# Mutating a nanobody against a winged helix-turn-helix protein

The target is a winged helix-turn-helix domain-containing protein from Bacteroidota, possibly just one domain of it: MNKKSIGTNAGIIWNLLNNNQRWNIKQLCKNSGLSEKEVYSAIGWLARENKIEIEKSSDGDEDFYLVIEYYF

The starting binder is a nanobody (VHH): EVQLVESGGGLVQAGGFLRLSCELRGSTSNVYLQAWFRQAPGKEREFVAGMDFNGNTAEFVKGRFTISRDNAKSTVYLQMSSLKPEDTAIYFCARVDFTYSGGRFTEKTYWGRGTQVTVSS

The predicted pose of the binder on its target:
């Protein structure tokens, strides 16, 4: 896993979430074909760009969804 | 290939209300912002209200103008109430689409042709 593959994997995660989707880590791994390590690194890439949010539930599960930060 | 079509403008008396519509036509990104801007004669275009693809809103004419959408009709609305003569302007719908490709985020901005709102005293 390198910087190029993390950026490519971020594109995969973006495309899975892009229709206002909220998915947990299991759904992201299953539907991307990526390992959990690969999914989390891609999420880190999107998070650095302020394009993804992580919402925790009371039982410790995480849901991921896309956000846009934009100033008018 | 993306078109934004505004409607609902017109002449209205002060204290009245209007609902502007912005219909989206064409193929677009699922990650976007839509907004209303206005421009009065001799003034710069200014932001009125906006909404992101998640439904979060920002409104500069608080308490009087409300942005909303109907996804089934691909339409964003501006509900205008308690209208004042200083609200007279051309109102423009705008959309910013966001895409990700090749490790890069790209945004593309589209503008409608505008609809005239005239508020008489």
């Amino acid at each position: 896993m390198n910087k190029k593959s993390i950026g490519t994997n971020a594109g995969i995660i973006w495309n899975l979430l892009n229709n206002n989707q909220r998915w947990n880590i299991k759904q992201l791994c299953k539907n991307s074909g990526l390992s959990e390590k690969e999914v989390y690194s891609a999420i880190g890439w999107l998070a650095r760009e302020n394009k993804i949010e992580i919402e925790k539930s009371s039982d410790g599960d995480e849901d991921f969804y896309l956000v846009i930060e934009y100033y008018f | 290939e993306v078109q934004l079509v505004e409607s609902g403008g017109g002449l209205v008396q002060a204290g009245g209300f209007l609902r502007l519509s912005c219909e989206l036509r064409g193929s677009t990104s699922n990650v976007y912002l839509q907004a209303w801007f206005r421009q009065a004669p001799g003034k710069e275009r200014e932001f009125v209200a906006g909404m992101d693809f998640n439904g979060n809103t920002a409104e500069f004419v608080k308490g009087r103008f409300t942005i909303s959408r109907d996804n089934a009709k691909s339409t964003v609305y501006l509900q205008m109430s308690s209208l004042k003569p200083e609200d007279t302007a051309i109102y423009f719908c705008a959309r910013v689409d966001f895409t990700y490709s090749g490790g890069r985020f790209t945004e593309k901005t589209y503008w409608g042709r505008g609809t005239q709102v005239t508020v008489s005293s």

Residues are numbered sequentially along each chain, without an antibody numbering scheme. All structures and binding effects here are computed by a model, not measured.

The site combines target helices, carrying G7, A10, G11, W14, N18, W45, L46 and E49, with the loop residue K51 and a largely hydrophobic strand and tail from L66 to F72. In the starting design, the binder's CDR3 lays Y100 and F105 against the helices, and its CDR2 meets target L66 to I68. CDR1 touches both regions, while the binder's framework residues F37 and F47 meet target F72.

Each variant is built on the running best and compared with it, beginning with the starting design.

## F to A at position 53

Is F to A at position 53 deleterious to binding? Yes, it is predicted to be strongly deleterious, and it is dropped.

The binder's F53, in CDR2, rests against target L66, V67 and I68. Alanine keeps only a methyl group, and the model cannot place the variant reliably. Losing the ring probably leaves this hydrophobic stretch uncovered.

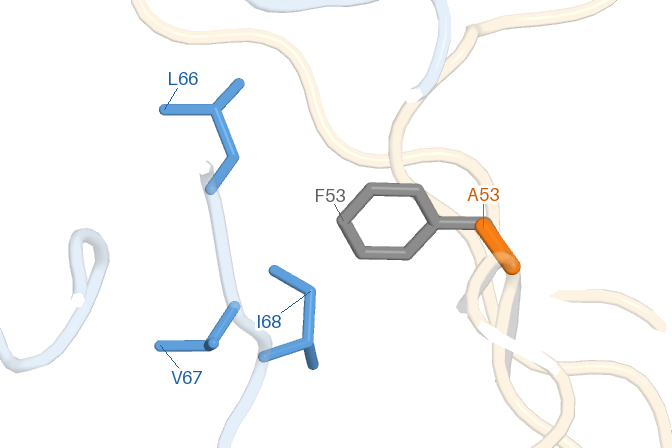
F to A at position 53, laid onto the earlier pose, with the old side chain gray, the new one orange and target L66, V67 and I68 blue. Only one of the repeated predictions is pictured each time, with dashes for its possible hydrogen bonds; some don't hold up in repeat predictions, and the text doesn't count them.

## N to G at position 30 and Y to K at position 100

On a budget that covers only improvements, do N to G at position 30 and Y to K at position 100 qualify? They don't; predicted binding goes down sharply.

In CDR1, N30 touches target N18. In CDR3, Y100 lies against target A10, G11, W14 and W45, and hydrogen-bonds to W45 and the backbone of G7. The variant has no dependable pose. Burying a charged lysine in place of that ring is plausibly costly, but the two mutations cannot be judged separately.

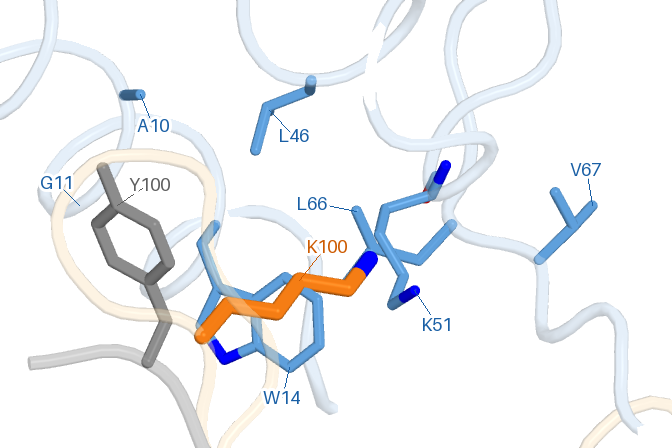
Y to K at position 100, laid onto the earlier pose, with target residues including A10, G11 and W14.

## V to P at position 96

After V to P at position 96, how well does this binder bind? Much less well than before, the model predicts, so valine stays.

The binder's V96, in CDR3, has no steady contact with the target, and the variant's placement is uncertain, so contacts do not explain the result. Proline restricts the backbone and removes an amide hydrogen, which may distort the base of the loop.

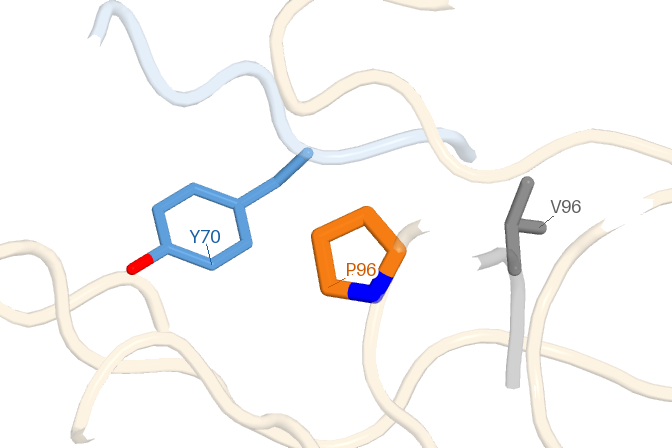
V to P at position 96, with target Y70.

## V to I at position 31 and F to V at position 105

How do V to I at position 31 and F to V at position 105 look for binding? Poor; predicted binding deteriorates, and neither is kept.

V31 in CDR1 touches target W14, N18 and I68, while F105 in CDR3 sits among target W14, L46, E49 and K51. No reliable pose emerges for the variant. Valine may be too short to fill the ring's space, though the added bulk at position 31 could also matter.

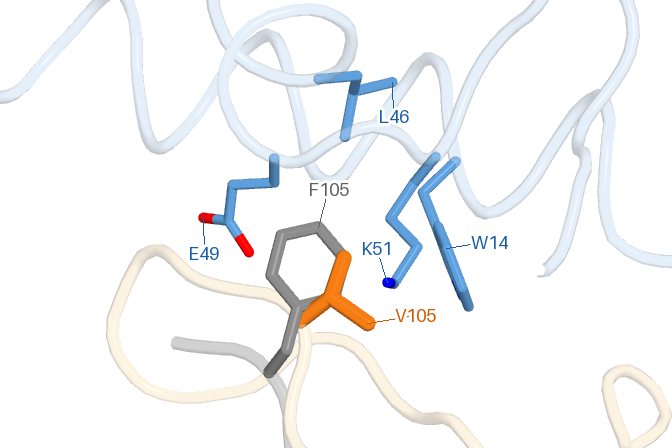
F to V at position 105, with target W14, L46, E49 and K51.

## F to P at position 98

Is F to P at position 98 deleterious to binding? Yes, severely so in the prediction, and the starting design remains the running best.

The binder's F98, in CDR3, contacts target W14 and I68. With proline there, the model finds no convincing arrangement of the complex. The mutation both removes a ring and constrains the backbone, and this variant alone cannot tell those effects apart.

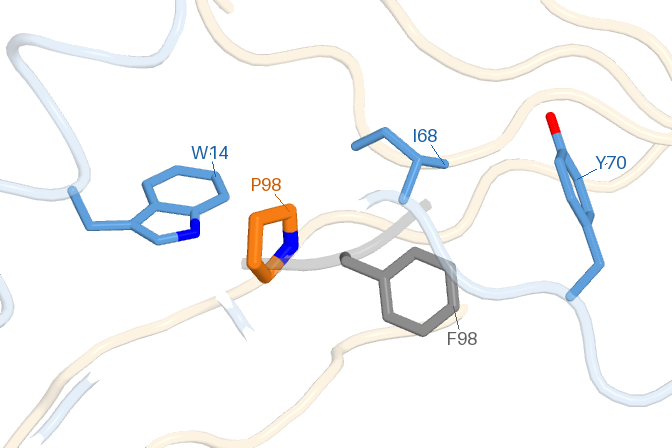
F to P at position 98, with target W14, I68 and Y70.

## F to L at position 53

If only better binders are worth making, does F to L at position 53 qualify? It doesn't; computed binding goes down.

Leucine preserves the hydrophobic character that the binder's F53 offers target L66, V67 and I68, yet the variant cannot be positioned with confidence. The setback is smaller than with alanine, suggesting that a medium-sized side chain partly replaces the ring.

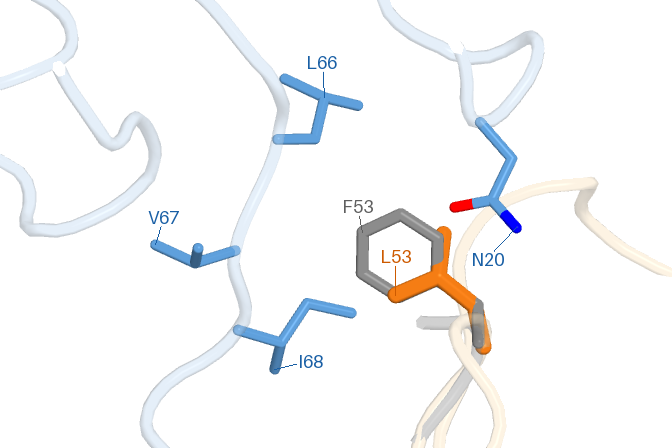
F to L at position 53, with target N20, L66, V67 and I68.

## F to V at position 98

After F to V at position 98, how well does this binder bind? Probably better than before, according to the model, and the variant becomes the running best.

Where F98 meets target W14 and I68, V98 meets K51 and I68. The binder's D52 also gains contact with target I68. The ring thus seems dispensable, and proline's earlier result more likely reflects its effect on the backbone. A compact valine may simply fit this space better.

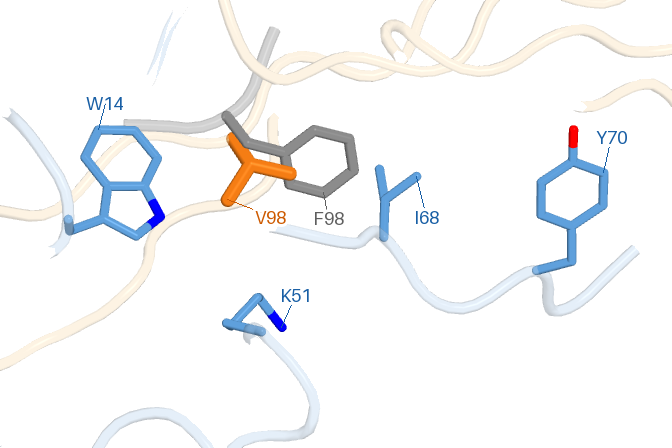
F to V at position 98, with target W14, K51, I68 and Y70.

## F to L at position 53, with V98 in place

How does F to L at position 53 look for binding on this new background? Poor; modelled binding deteriorates again, and F53 stays.

This time there is a pose to inspect. L53 still touches target L66, V67 and I68 and adds a backbone hydrogen bond to target N20, while the binder's N30 loses target N18. Leucine reaches the same partners as phenylalanine, but perhaps covers them less fully than a broad, flat ring.

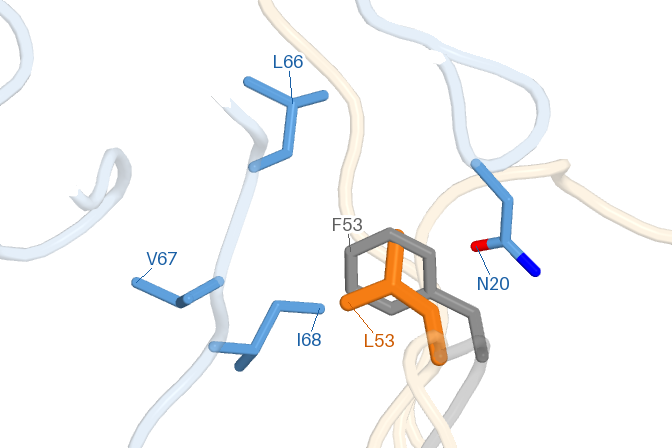
F to L at position 53, with target N20, L66, V67 and I68.

## G to S at position 103

Is G to S at position 103 deleterious to binding? No; it is predicted to be advantageous, and it joins V98 in the running best.

G103 in CDR3 only grazes target W45, whereas serine settles against target G7. Elsewhere, the binder's V96 picks up target F72. Because G7 has no side chain, it probably leaves room on the helix surface for one from the binder.

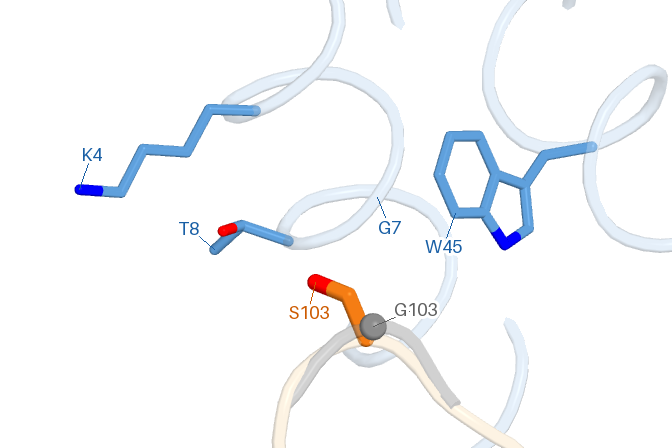
G to S at position 103, with target K4, G7, T8 and W45.

## V to A at position 31 and Y to K at position 32

With budget only for gains in binding, do V to A at position 31 and Y to K at position 32 qualify? They don't; predicted binding falls steeply.

In CDR1, V31 contacts target W14 and N18, while A31 holds no steady contact. Y32 merely brushes target I68, but K32 forms a salt bridge with target E69 and a hydrogen bond to Y71.

The whole pose shifts. Binder A58 gains target F72 and binder V98 gains W14, but binder A35 and F37 lose F72, and D52 loses I68. The new polar bonds apparently fail to compensate for the disturbed packing, although neither mutation can be blamed alone.

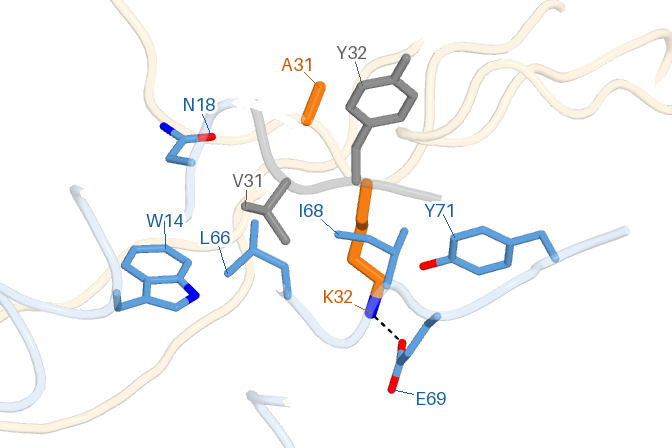
Y to K at position 32 and V to A at position 31, with target W14, N18, L66, I68, E69 and Y71.

## A to Q at position 58 and S to R at position 103

After A to Q at position 58 and S to R at position 103, how well does this binder bind? It is expected to bind better than before, and both mutations are carried forward.

In CDR2, A58 touches target Y70, whereas Q58 has no steady partner. In CDR3, R103 keeps serine's contact with target G7 and extends to K4. Binder A35 and V96 lose target F72.

Arginine and lysine are both positive, so any benefit at K4 presumably comes from packing along their long side chains. The gain belongs to the pair, since neither mutation is tested alone.

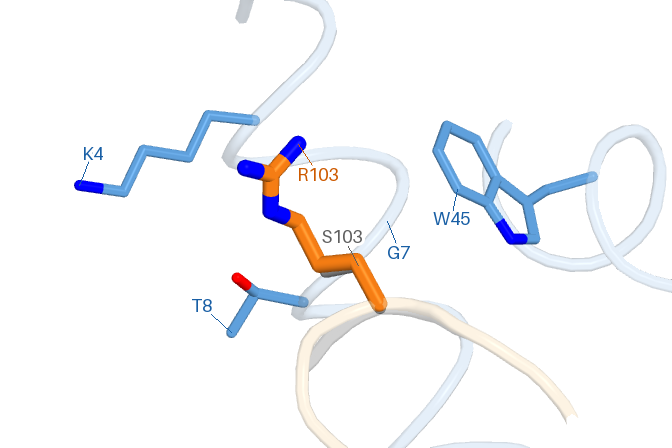
S to R at position 103, with target K4, G7, T8 and W45.

## L to S at position 33 and F to M at position 105

How do L to S at position 33 and F to M at position 105 look for binding? Very poor; predicted binding deteriorates greatly, and both are discarded.

L33 in CDR1 lies against target Y70 and F72, and the binder's F105 against target W14, L46, E49 and K51. The variant yields no trustworthy pose. A small polar serine and a flexible methionine may loosen two separate patches at once, in unknown proportions.

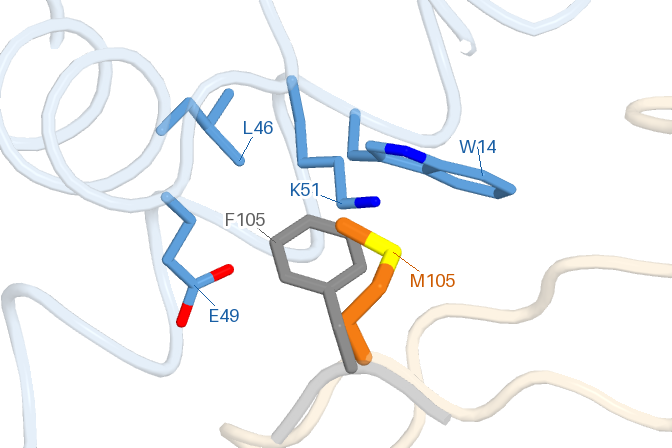
F to M at position 105, with target W14, L46, E49 and K51.

## N to E at position 54

Is N to E at position 54 deleterious to binding? Yes, the model predicts so, and asparagine stays.

N54 in CDR2 hydrogen-bonds to the backbone of target L66, while E54 only skims target R22, Y65 and L66. Binder A35 regains target F72, and binder D52 loses I68. Asparagine's amide can donate a hydrogen bond to a backbone carbonyl and glutamate's carboxylate cannot, which may explain the loss.

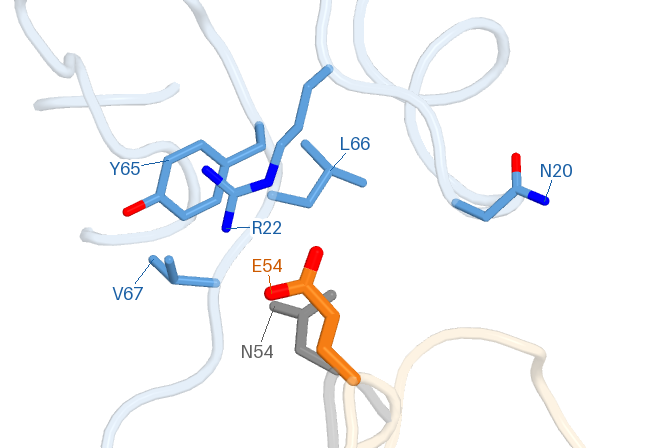
N to E at position 54, with target N20, R22, Y65, L66 and V67.

## L to D at position 33 and F to L at position 53

If the budget is reserved for improvements, do L to D at position 33 and F to L at position 53 qualify? They don't; modelled binding goes down.

L33 contacts target Y70 and F72, whereas D33 contacts I68 and F72. L53 keeps target V67 but gives up L66 and I68. Binder A35, A94 and V96 gain target F72, and binder D52 loses I68.

A charge among hydrophobic residues is probably unfavorable, but L53 already fares worse alone, so aspartate's share is unclear.

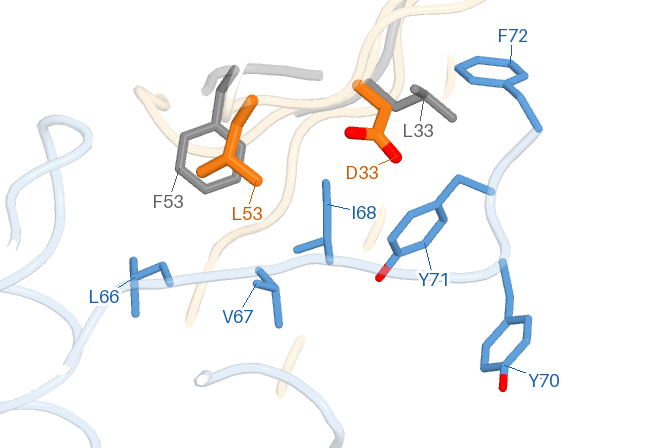
F to L at position 53 and L to D at position 33, with target L66, V67, I68, Y70, Y71 and F72.

## L to G at position 33

After L to G at position 33, how well does this binder bind? Probably less well than before, by the model's estimate, so leucine is retained.

The binder's L33 rests on target Y70 and F72, but glycine makes only glancing contact with I68 and Y70. Target F72 exchanges binder F47 for A94 and T109, and binder F53 trades target V67 for N20. This single mutation suggests that leucine's bulk helps seat the target's aromatic tail.

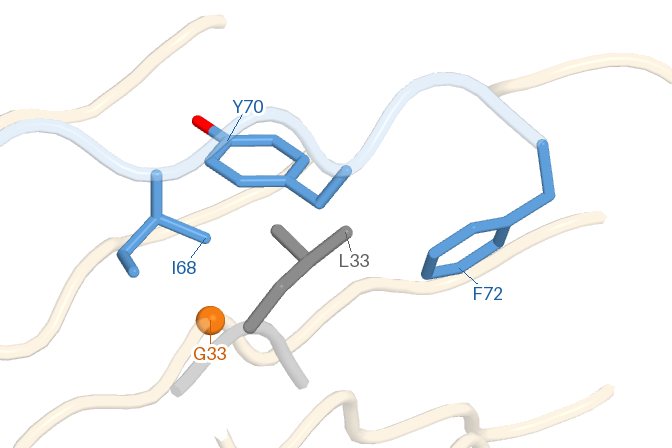
L to G at position 33, with target I68, Y70 and F72.

## V to M at position 31 and G to D at position 50

How do V to M at position 31 and G to D at position 50 look for binding? Promising: predicted binding improves, and the variant becomes the running best.

By now the binder's V31 touches only target W14, while M31 also reaches K51 and L66. Position 50, in CDR2, has no steady target contact before or after. Binder N30 regains target N18, and binder A35 and A94 gain F72. Binder L33, F47 and D52 lose target Y70, F72 and I68, respectively.

Methionine's longer, flexible chain offers a plausible explanation, but an indirect effect of D50 cannot be excluded.

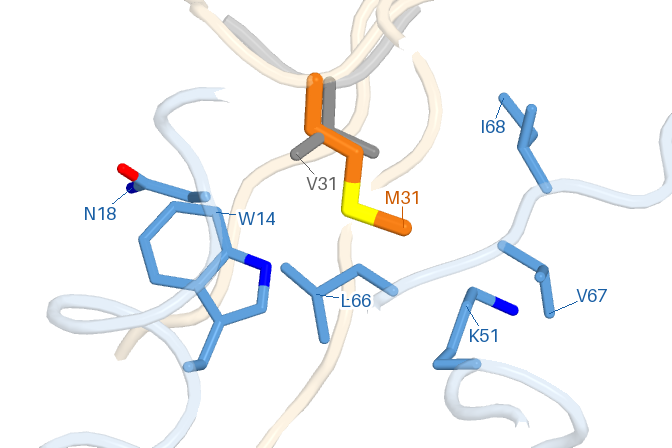
V to M at position 31, with target W14, N18, K51, L66, V67 and I68.

## The overall best design

The best design carries M31, D50, Q58, V98 and R103: EVQLVESGGGLVQAGGFLRLSCELRGSTSNMYLQAWFRQAPGKEREFVADMDFNGNTQEFVKGRFTISRDNAKSTVYLQMSSLKPEDTAIYFCARVDVTYSGRRFTEKTYWGRGTQVTVSS

It is predicted to bind far better than the starting design, with a confidently modelled interface. The binder's N54, Y100 and F105 keep their original contacts. Its E107 forms a salt bridge with target K51, and its T109 hydrogen-bonds to target Y70.

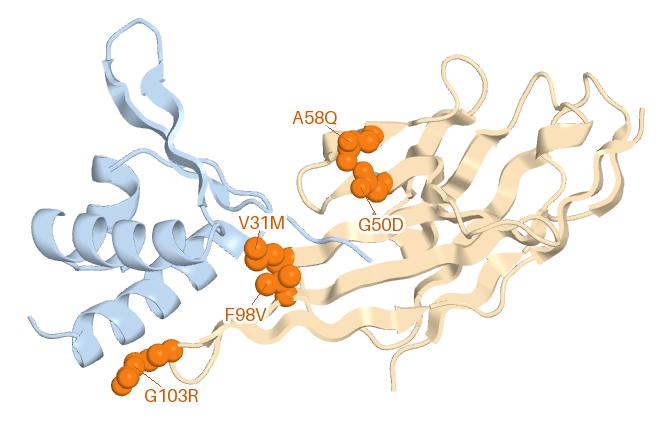
The whole final complex, with the target pale blue, the binder pale orange and side chains that differ from the start as orange spheres.

## What this target wants from a binder

The predictions favor hydrophobic cover for the target's strand and tail: an aromatic F53 over target L66 and I68, and a bulky L33 beside target F72, which binder A35, F37, A94, V96, T109 and W111 also surround. Nearby, they favor the amide of N54 against the backbone of target L66.

In CDR3, they favor a compact valine at position 98 and a side chain at 103 that reaches target G7. The rings of Y100 and F105 appear to anchor the binder around target W14, and the long chains of M31 and R103 extend its reach, though the evidence for these four comes from paired mutations.

The predictions disfavor proline at binder positions 96 and 98, smaller side chains at 33 and 53, and glutamate at 54. They also caution against gaining a salt bridge at the expense of established hydrophobic packing.